The target was a PqqD family protein from Ectothiorhodospiraceae.

Target sequence: MASAPDPNPATTQRCWQAATLPAAHIRQWEQRWVVYDHRSGETHLLEGAAGALFQWLHQAPRTEMELIEKCDRDWGQDVADAEAFTEQLLAELRRRQLVKERK

Starting minibinder sequence: QEEEEEEEEEEELEEVERLFRETVPRATILFGFYPSPISNRREKIRFLRKLIEIVREFRALDRQ

Structure prediction before any mutation:
């Protein structure tokens, strides 16, 4: 049996986690999160989906598929492509060193 | 009367914005789906005061 290449191992197997930041440096009110990054001294304001994804990842690592399903469930009526939306949010959070891929 | 209230709100907003810049000099804002949260001056004042309070709490924790 010839093995087919894995159909989308990077997409289905990606696992994300929040940067290790103390919970005391994260505050939430309404749909806003304020996150202090003691490593850089920067303070980040996250709103809406960006804050919700960050908070969910801060609780536990999640696969990218889980994150896409959450965004689709919670904001799918407002976005045309939940996968692209989620990947854009993750890229922005990663660029700011608030999340990272595991391994 | 209405004009005086608007002028007072604008003055308060300017004062709170000044305090915010002094308190949070290196703020980075990342908006997910929402482009701008605030268009009302009173709500913006309340939002900035809340941010200032939170940042002061963070600074107090860092001193420990």
């Amino acid at each position: 049996m010839a093995s087919a290449p894995d159909p989308n191992p990077a997409t289905t197997q990606r696992c994300w986690q929040a940067a290790t930041l103390p919970a005391a440096h994260i505050r939430q009110w309404e749909q806003r999160w304020v996150v202090y990054d003691h490593r850089s001294g920067e303070t980040h304001l996250l709103e809406g989906a960006a804050g919700a994804l960050f908070q969910w990842l801060h609780q536990a690592p999640r696969t990218e598929m889980e994150l896409i399903e959450k965004c689709d469930r919670d904001w799918g009526q407002d976005v045309a492509d939940a996968e692209a939306f989620t990947e854009q949010l993750l890229a922005e959070l990663r660029r700011r060193q608030l999340v990272k891929e595991r391994k | 009367q209405e004009e005086e209230e608007e002028e007072e709100e604008e003055e308060e907003l300017e004062e709170v914005e000044r305090l915010f810049r002094e308190t949070v000099p290196r703020a980075t804002i990342l908006f997910g789906f929402y482009p701008s949260p605030i268009s009302n001056r009173r709500e913006k004042i309340r939002f900035l005061r809340k941010l200032i309070e939170i940042v002061r709490e963070f600074r107090a924790l860092d001193r420990q």

All structures and effects on binding described here were computed, and experiments would be needed to confirm them.

The first variant carried phenylalanine in place of the binder's Tyr34, glutamine in place of Ile38, aspartate in place of Glu57 and tyrosine in place of Phe58, and it came out behind in the prediction. In the starting design, Tyr34 lay against the target's Gly48, Ile38 grazed Arg32, Glu57 formed a salt bridge with Arg27, and Phe58 rested on His25, Arg27, Val34 and Tyr36. The variant could not be placed reliably on the target, so its contacts offered no explanation. The starting design remained the template for further mutation.

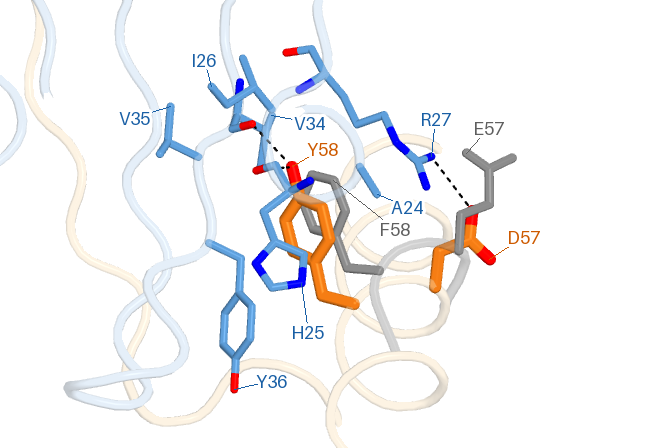
Tyrosine in place of Phe58 and aspartate in place of Glu57 near the target's His25, Arg27, Val34 and Tyr36, with old side chains gray, new ones orange and target residues blue. These views use one predicted model apiece and draw its polar contacts as dashes; a bond that most other predictions lack is treated as absent in the text.

Asparagine in place of the binder's Phe33 left predicted affinity essentially unchanged. The phenylalanine had reached from a loop to the target's Asp78, Val79 and Phe85, whereas asparagine only brushed Ala49. Giving up this packing at no apparent cost suggested that the ring contributed little. The mutation was not kept.

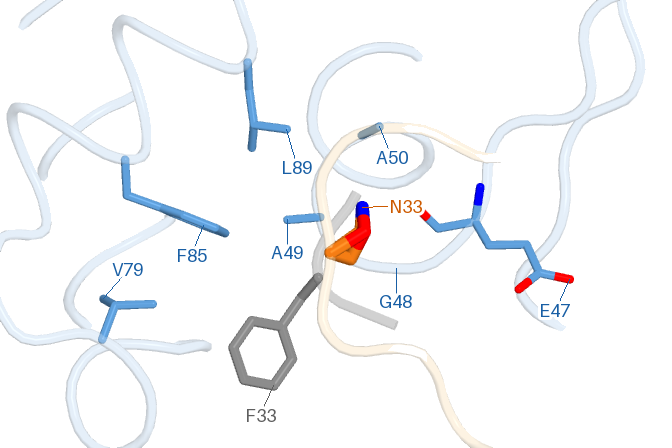
Asparagine in place of Phe33, with the target's Ala49, Val79 and Phe85.

With phenylalanine in place of Ala27 and serine in place of Tyr34, the binder showed a large predicted gain. Ala27, on the binder strand that paired with the target's sheet, had scarcely reached the target's Thr43; phenylalanine covered both Thr43 and Leu45. Serine gave up the tyrosine's contact with Gly48 and lightly touched Glu47. Elsewhere, the binder's Leu30 gained a backbone hydrogen bond with Glu47 and its Arg26 met Gly41, although Asp62 lost a hydrogen bond to the target's Tyr36. Better burial of the sheet face was a plausible cause, but the two mutations could not be separated. Both entered the template.

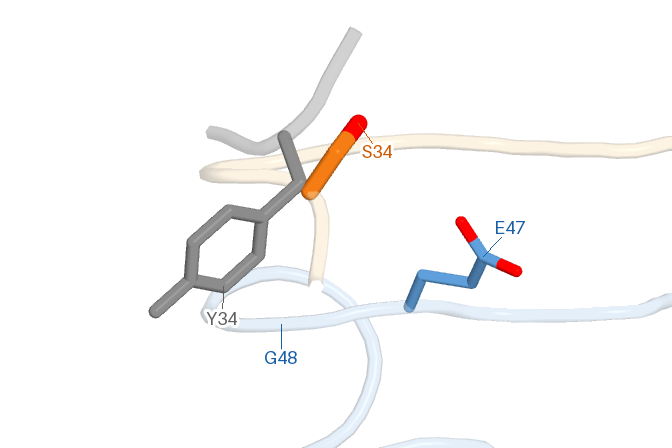
Serine in place of Tyr34, beside the target's Glu47 and Gly48.

Alanine in place of Gly32, at the end of the same binder strand, was expected to enhance affinity. Glycine had made a backbone hydrogen bond with the target's Glu47. Alanine bonded to the backbone of Ala49 and set its methyl group against Phe85, while the binder's Ser34 gained a hydrogen bond to Glu47. The methyl probably filled a small hydrophobic space and made the strand end less flexible. This variant became the template.

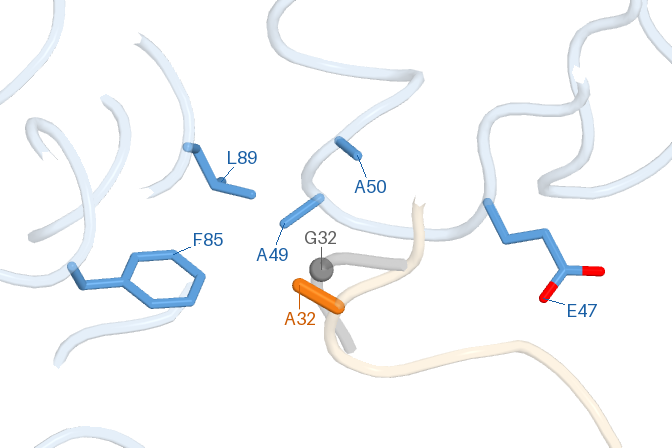
Alanine in place of Gly32, among the target's Glu47, Ala49, Phe85 and Leu89.

The modelled interaction became weaker with alanine in place of Lys50, on the binder's second helix. Both side chains touched the target's Trp29, and the binder's Leu51 even gained contact with Val34, so the contacts alone did not account for the loss. Lysine may have covered the indole more fully with its long chain, or offered it a favorable positive charge. Lys50 was retained.

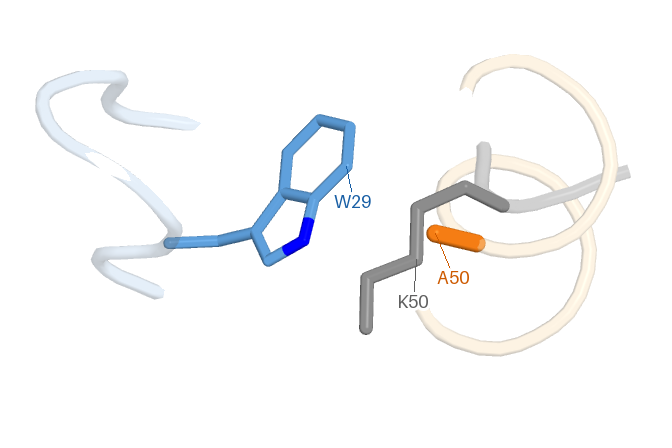
Alanine in place of Lys50, next to the target's Trp29.

The next binder variant combined alanine in place of Val24, alanine in place of Leu30, glutamine in place of Phe31 and isoleucine in place of Pro35, and it fell far behind in the prediction. Position 24 lost its hold on the target's Thr43. Leu30 had nestled among the target's Leu46, Ala50, Glu92, Leu93 and Arg96; alanine kept only Arg96 of these and lost the backbone bond with Glu47. Glutamine barely reached Glu47, on which Phe31 had rested, and isoleucine exchanged the proline's contact with Arg32 for Gly48. The binder's Ala32 also parted from Ala49 and Phe85. Emptying the Leu30 pocket was a likely contributor, though it was not isolated. None of the mutations was kept.

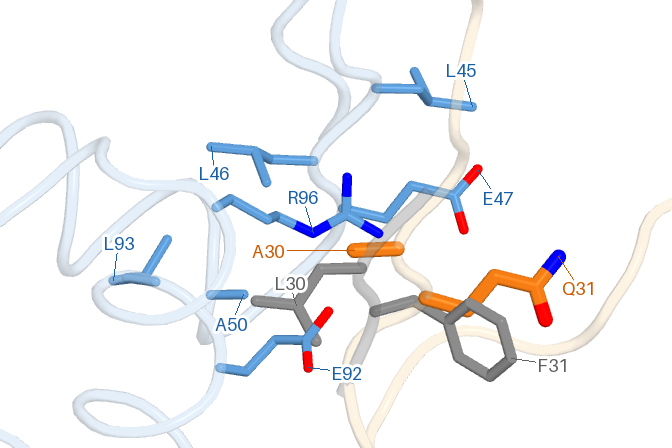
Alanine in place of Leu30 and glutamine in place of Phe31, with the target's Leu46, Glu47, Leu93 and Arg96.

Arginine in place of the binder's Ser34, together with phenylalanine in place of Leu51, gave a large predicted loss. Serine had hydrogen-bonded to the target's Glu47, but arginine found no stable partner despite its complementary charge. The new ring at position 51 lay on Val34, Thr43 and Leu45 instead of Trp29. Meanwhile, the binder's Phe27 lost Thr43 and its Ala32 lost the backbone bond with Ala49. The ring may have competed with Phe27 for the same surface, although arginine could also have been responsible. The template was unchanged.

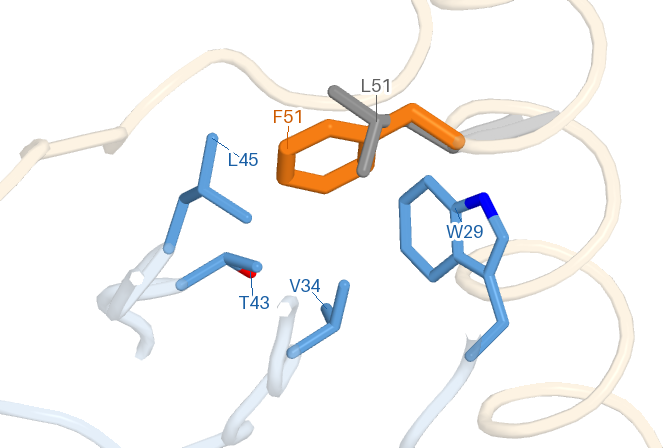
Phenylalanine in place of Leu51, with the target's Trp29, Val34, Thr43 and Leu45.

Tyrosine in place of the binder's Pro35 was expected to reduce affinity. Proline had contacted the target's Gln31, Arg32 and Glu47, whereas tyrosine reached only Glu47, and the neighboring Ser34 lost its hydrogen bond to that glutamate. Proline restricts the backbone and may have held the loop in a shape suited to this surface. It stayed in the template.

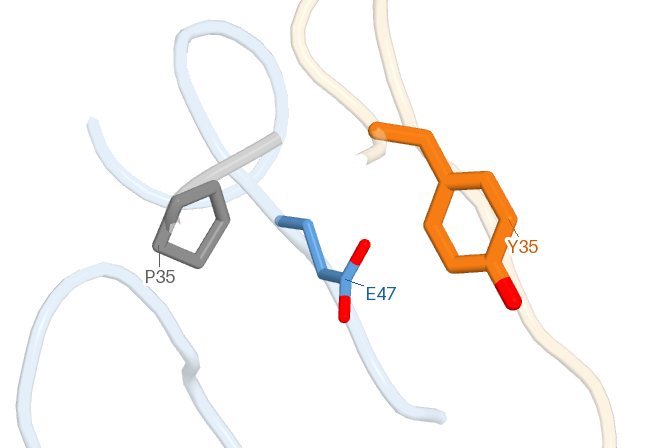
Tyrosine in place of Pro35 near the target's Glu47, with the old binder superposed on the new pose.

The variant with alanine in place of Ile29, in the binder strand, came out ahead in the prediction. Like isoleucine, alanine touched the target's Leu45 and hydrogen-bonded to Arg96 through its backbone. The differences lay further along the strand, where Phe31 now reached Leu45 and Ala32 added packing against Ala49 and Leu89. Although isoleucine generally favors strands, removing its bulk apparently let this one settle closer to the target. Ala29 was carried forward.

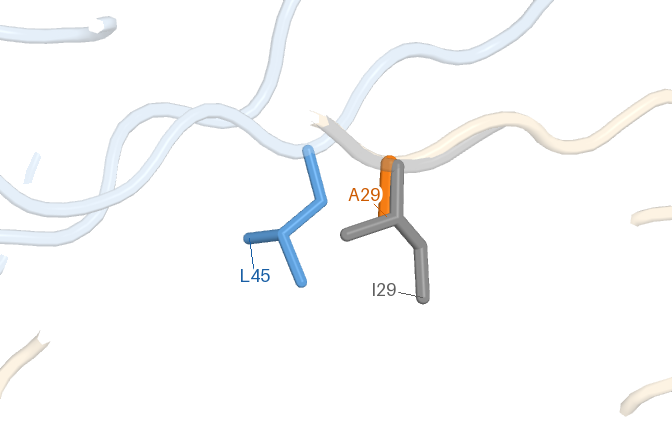
Alanine in place of Ile29, beside the target's Leu45.

A predicted loss followed from glutamine in place of Ile54, on the binder's second helix. Isoleucine had fitted against the target's Arg27, Trp29 and Val34. Glutamine kept the first two but lost Val34, and the binder's Phe58 lost contact with Ile26. A polar amide was presumably a poor match for this largely hydrophobic patch, and isoleucine was retained.

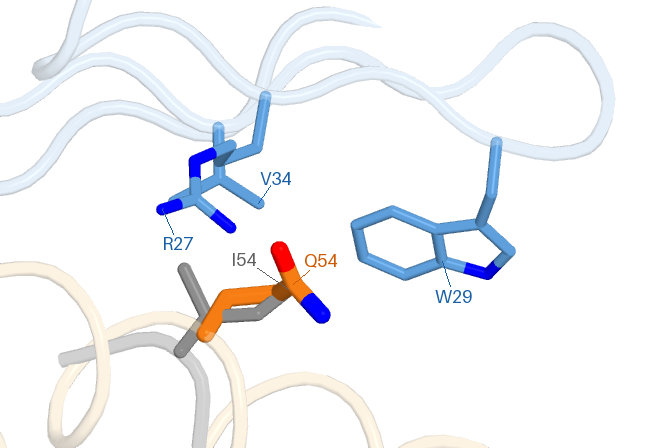
Glutamine in place of Ile54, with the target's Arg27, Trp29 and Val34.

One helical turn further on, valine in place of Glu57 weakened the modelled interaction. The glutamate had formed a salt bridge with the target's Arg27, which the short, uncharged valine hardly touched. Loss of the charge pair was the simplest explanation, and Glu57 remained.

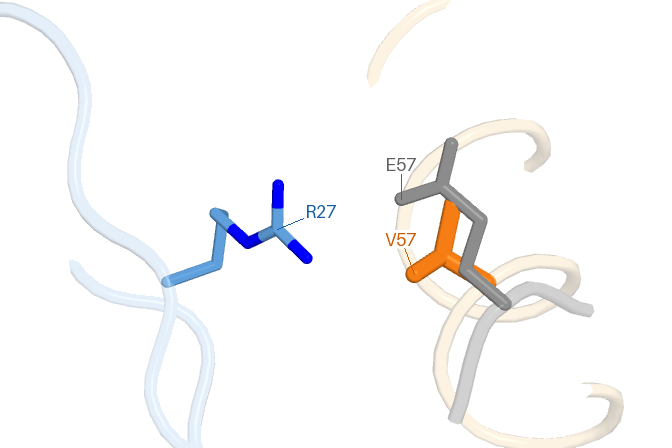
Valine in place of Glu57, facing the target's Arg27.

A binder with alanine in place of Leu30 and isoleucine in place of Lys50 came out behind in the prediction. Alanine preserved the backbone bonds with the target's Leu45 and Glu47, but of the leucine's packing partners only Arg96 remained. Isoleucine still touched Trp29. The binder's Phe31 also lost Leu45, and its Ala32 lost packing against Ala49 and Leu89. Strand pairing thus seemed insufficient without a filled pocket, though removing the lysine may have contributed as well. Neither mutation was adopted.

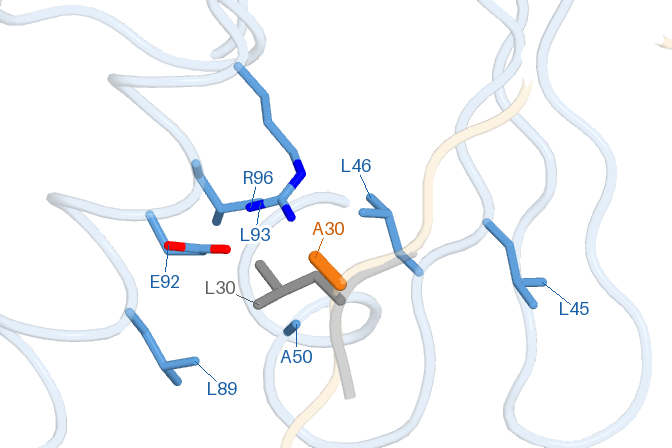
Alanine in place of Leu30, among the target's Leu46, Ala50, Leu93 and Arg96.

Leucine in place of the binder's Ala32 was expected to reduce affinity. Alanine had made backbone hydrogen bonds with the target's Glu47 and Ala49 while touching Ala49, Phe85 and Leu89. Leucine lost those bonds and lay against Gln88 and Leu89 instead. The binder's Ala29 also lost its bond to Arg96, and Pro35 left the target's Arg32. The site appeared to have room for a methyl group, with the larger leucine prying the strand end away. Alanine was kept.

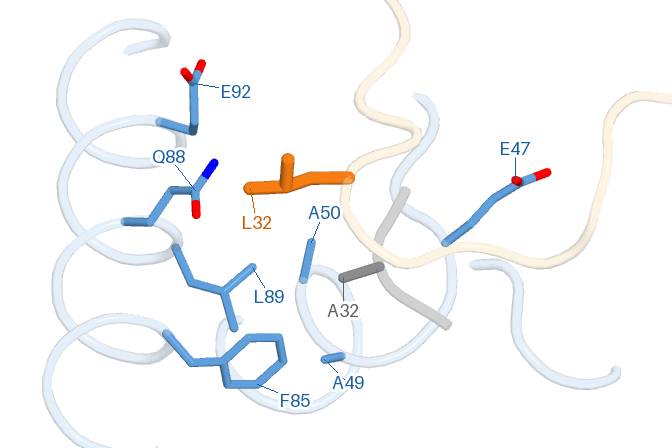
Leucine in place of Ala32, with the target's Ala49, Phe85, Gln88 and Leu89.

Methionine in place of the binder's Phe27 produced a predicted loss. It contacted the same target residues, Thr43 and Leu45, and the binder's Thr28 gained packing on His44. Along the strand, however, Arg26 lost the target's Gly41, Ala29 lost Leu45, and Ala32 no longer packed against Ala49. A flat, rigid ring may have seated the strand better than a flexible chain could. Phe27 stayed.

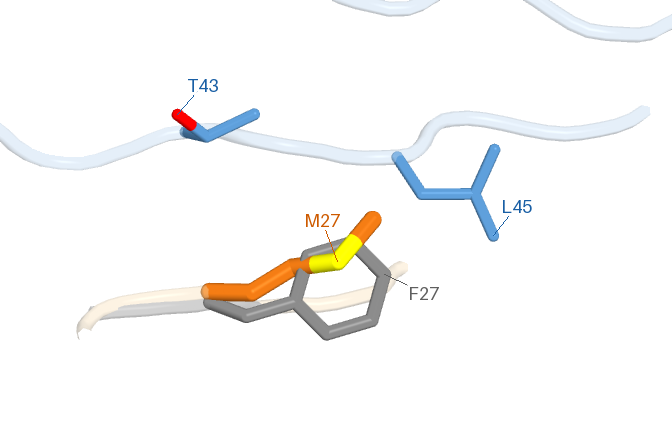
Methionine in place of Phe27, over the target's Thr43 and Leu45.

When leucine in place of Ala32 was combined with tryptophan in place of Phe58, the modelled interaction became much weaker. Leucine again lost the backbone bonds, this time touching only the target's Leu89. Tryptophan kept most of the phenylalanine's partners, exchanged Ile26 for Val35 and hydrogen-bonded to the backbone of Ala24. The binder's Phe33 lost the target's Trp75, and Pro35 lost Gln31 and Arg32. Because leucine alone had cost less, the larger ring probably added to the penalty despite its new bond. Both mutations were discarded.

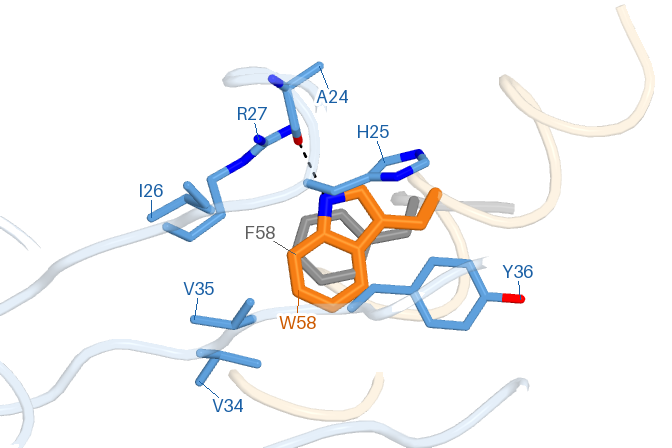
Tryptophan in place of Phe58, with the target's Ala24, His25, Val35 and Tyr36.

Serine in place of Phe31, proline in place of Phe33, isoleucine in place of Leu51 and isoleucine in place of Arg59 together gave the binder a predicted gain. Serine relinquished the target's Leu45 but hydrogen-bonded to Glu47, which the binder's Ser34 no longer contacted. Proline kept Phe85 while giving up Trp75, Asp78 and Val79. Position 51 still only skimmed Trp29 and Val34, and position 59 had no steady target contact before or after. The binder's Leu30 additionally reached Leu89, while Ala32 lost its packing on Ala49. The serine's bond or a stiffer loop may have helped, but no mutation could be credited individually. All four joined the template.

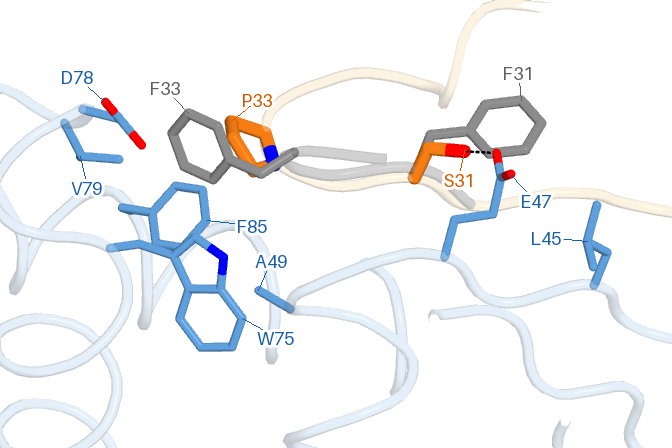
Proline in place of Phe33 and serine in place of Phe31, with the target's Leu45, Glu47, Trp75 and Phe85.

Methionine in place of the binder's Arg26 made no appreciable difference to predicted affinity. The salt bridge with the target's Glu42 and a hydrogen bond to the backbone of Ser40 disappeared, while packing on Gly41 and Glu42 and the backbone bond with Thr43 persisted. The polar contacts may have been worth little because water competed for them. The template kept arginine.

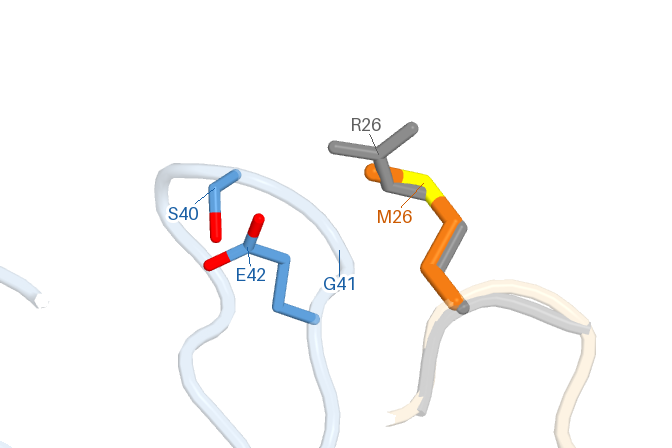
Methionine in place of Arg26, beside the target's Ser40, Gly41 and Glu42.

With phenylalanine in place of Leu30, the binder came out level in the prediction. The ring preserved the backbone bonds and met the same target residues: Leu46, Ala50, Leu89, Glu92, Leu93 and Arg96. The binder's Thr28 switched its hydrogen bond from His44 to Arg96. The pocket seemed to accept either large hydrophobic side chain, and leucine was retained.

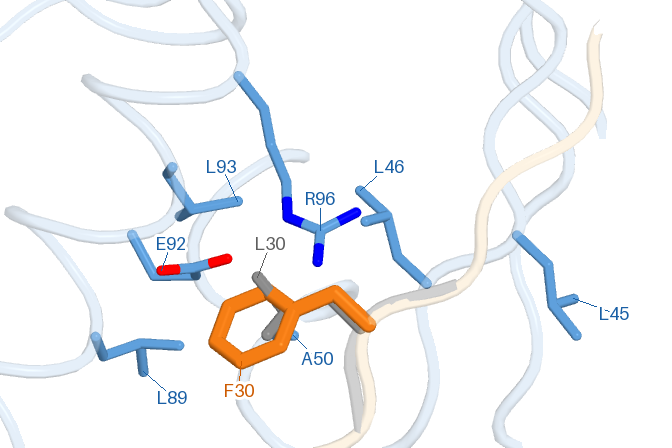
Phenylalanine in place of Leu30, among the target's Leu46, Leu89, Leu93 and Arg96.

The best design overall therefore carried Phe27, Ala29, Ser31, Ala32, Pro33, Ser34, Ile51 and Ile59. It came out far ahead of the starting design in the prediction, with a confidently modelled interface.

Final sequence: QEEEEEEEEEEELEEVERLFRETVPRFTALSAPSPSPISNRREKIRFLRKIIEIVREFIALDRQ

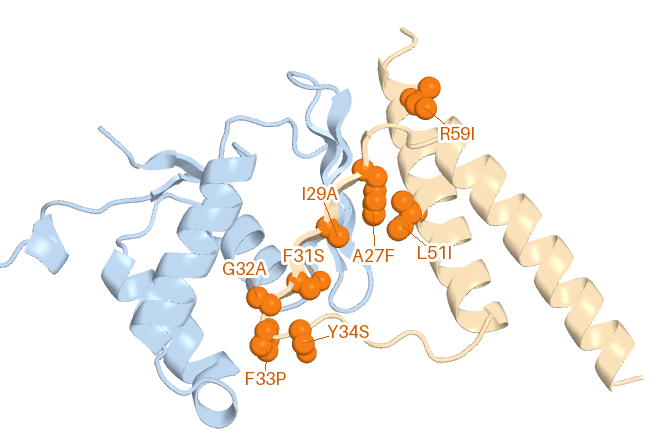
The final complex, with the target pale blue, the binder pale orange and side chains that differ from the start shown as orange spheres.

Taken together, the predictions favored a binder strand paired through its backbone with the target from Thr43 to Ala49. Along that strand they favored an aromatic ring at position 27 over Thr43 and Leu45, a small residue at 29, and leucine or phenylalanine at 30 in the pocket lined by Leu46, Leu89 and Leu93. At 32, beside the target's Phe85, alanine was preferred to both glycine and leucine. Proline suited the loop at 35, and serine at 31 and 34 was compatible with the region around Glu47, although neither serine was tested alone.

On the binder's second helix, the predictions favored lysine at 50 against the target's Trp29, hydrophobic isoleucine at 54 over Trp29 and Val34, glutamate at 57 opposite Arg27, and retaining phenylalanine at 58 near His25 and Tyr36. The charge at 26 and the ring at 33 appeared dispensable. The changes to avoid were extra bulk at 29 or 32, a polar side chain at 54, shortening Lys50, and removing the charge at 57. Emptying the pocket at 30 and placing larger rings at 51 or 58 also appeared unfavorable, though these were seen only alongside other mutations.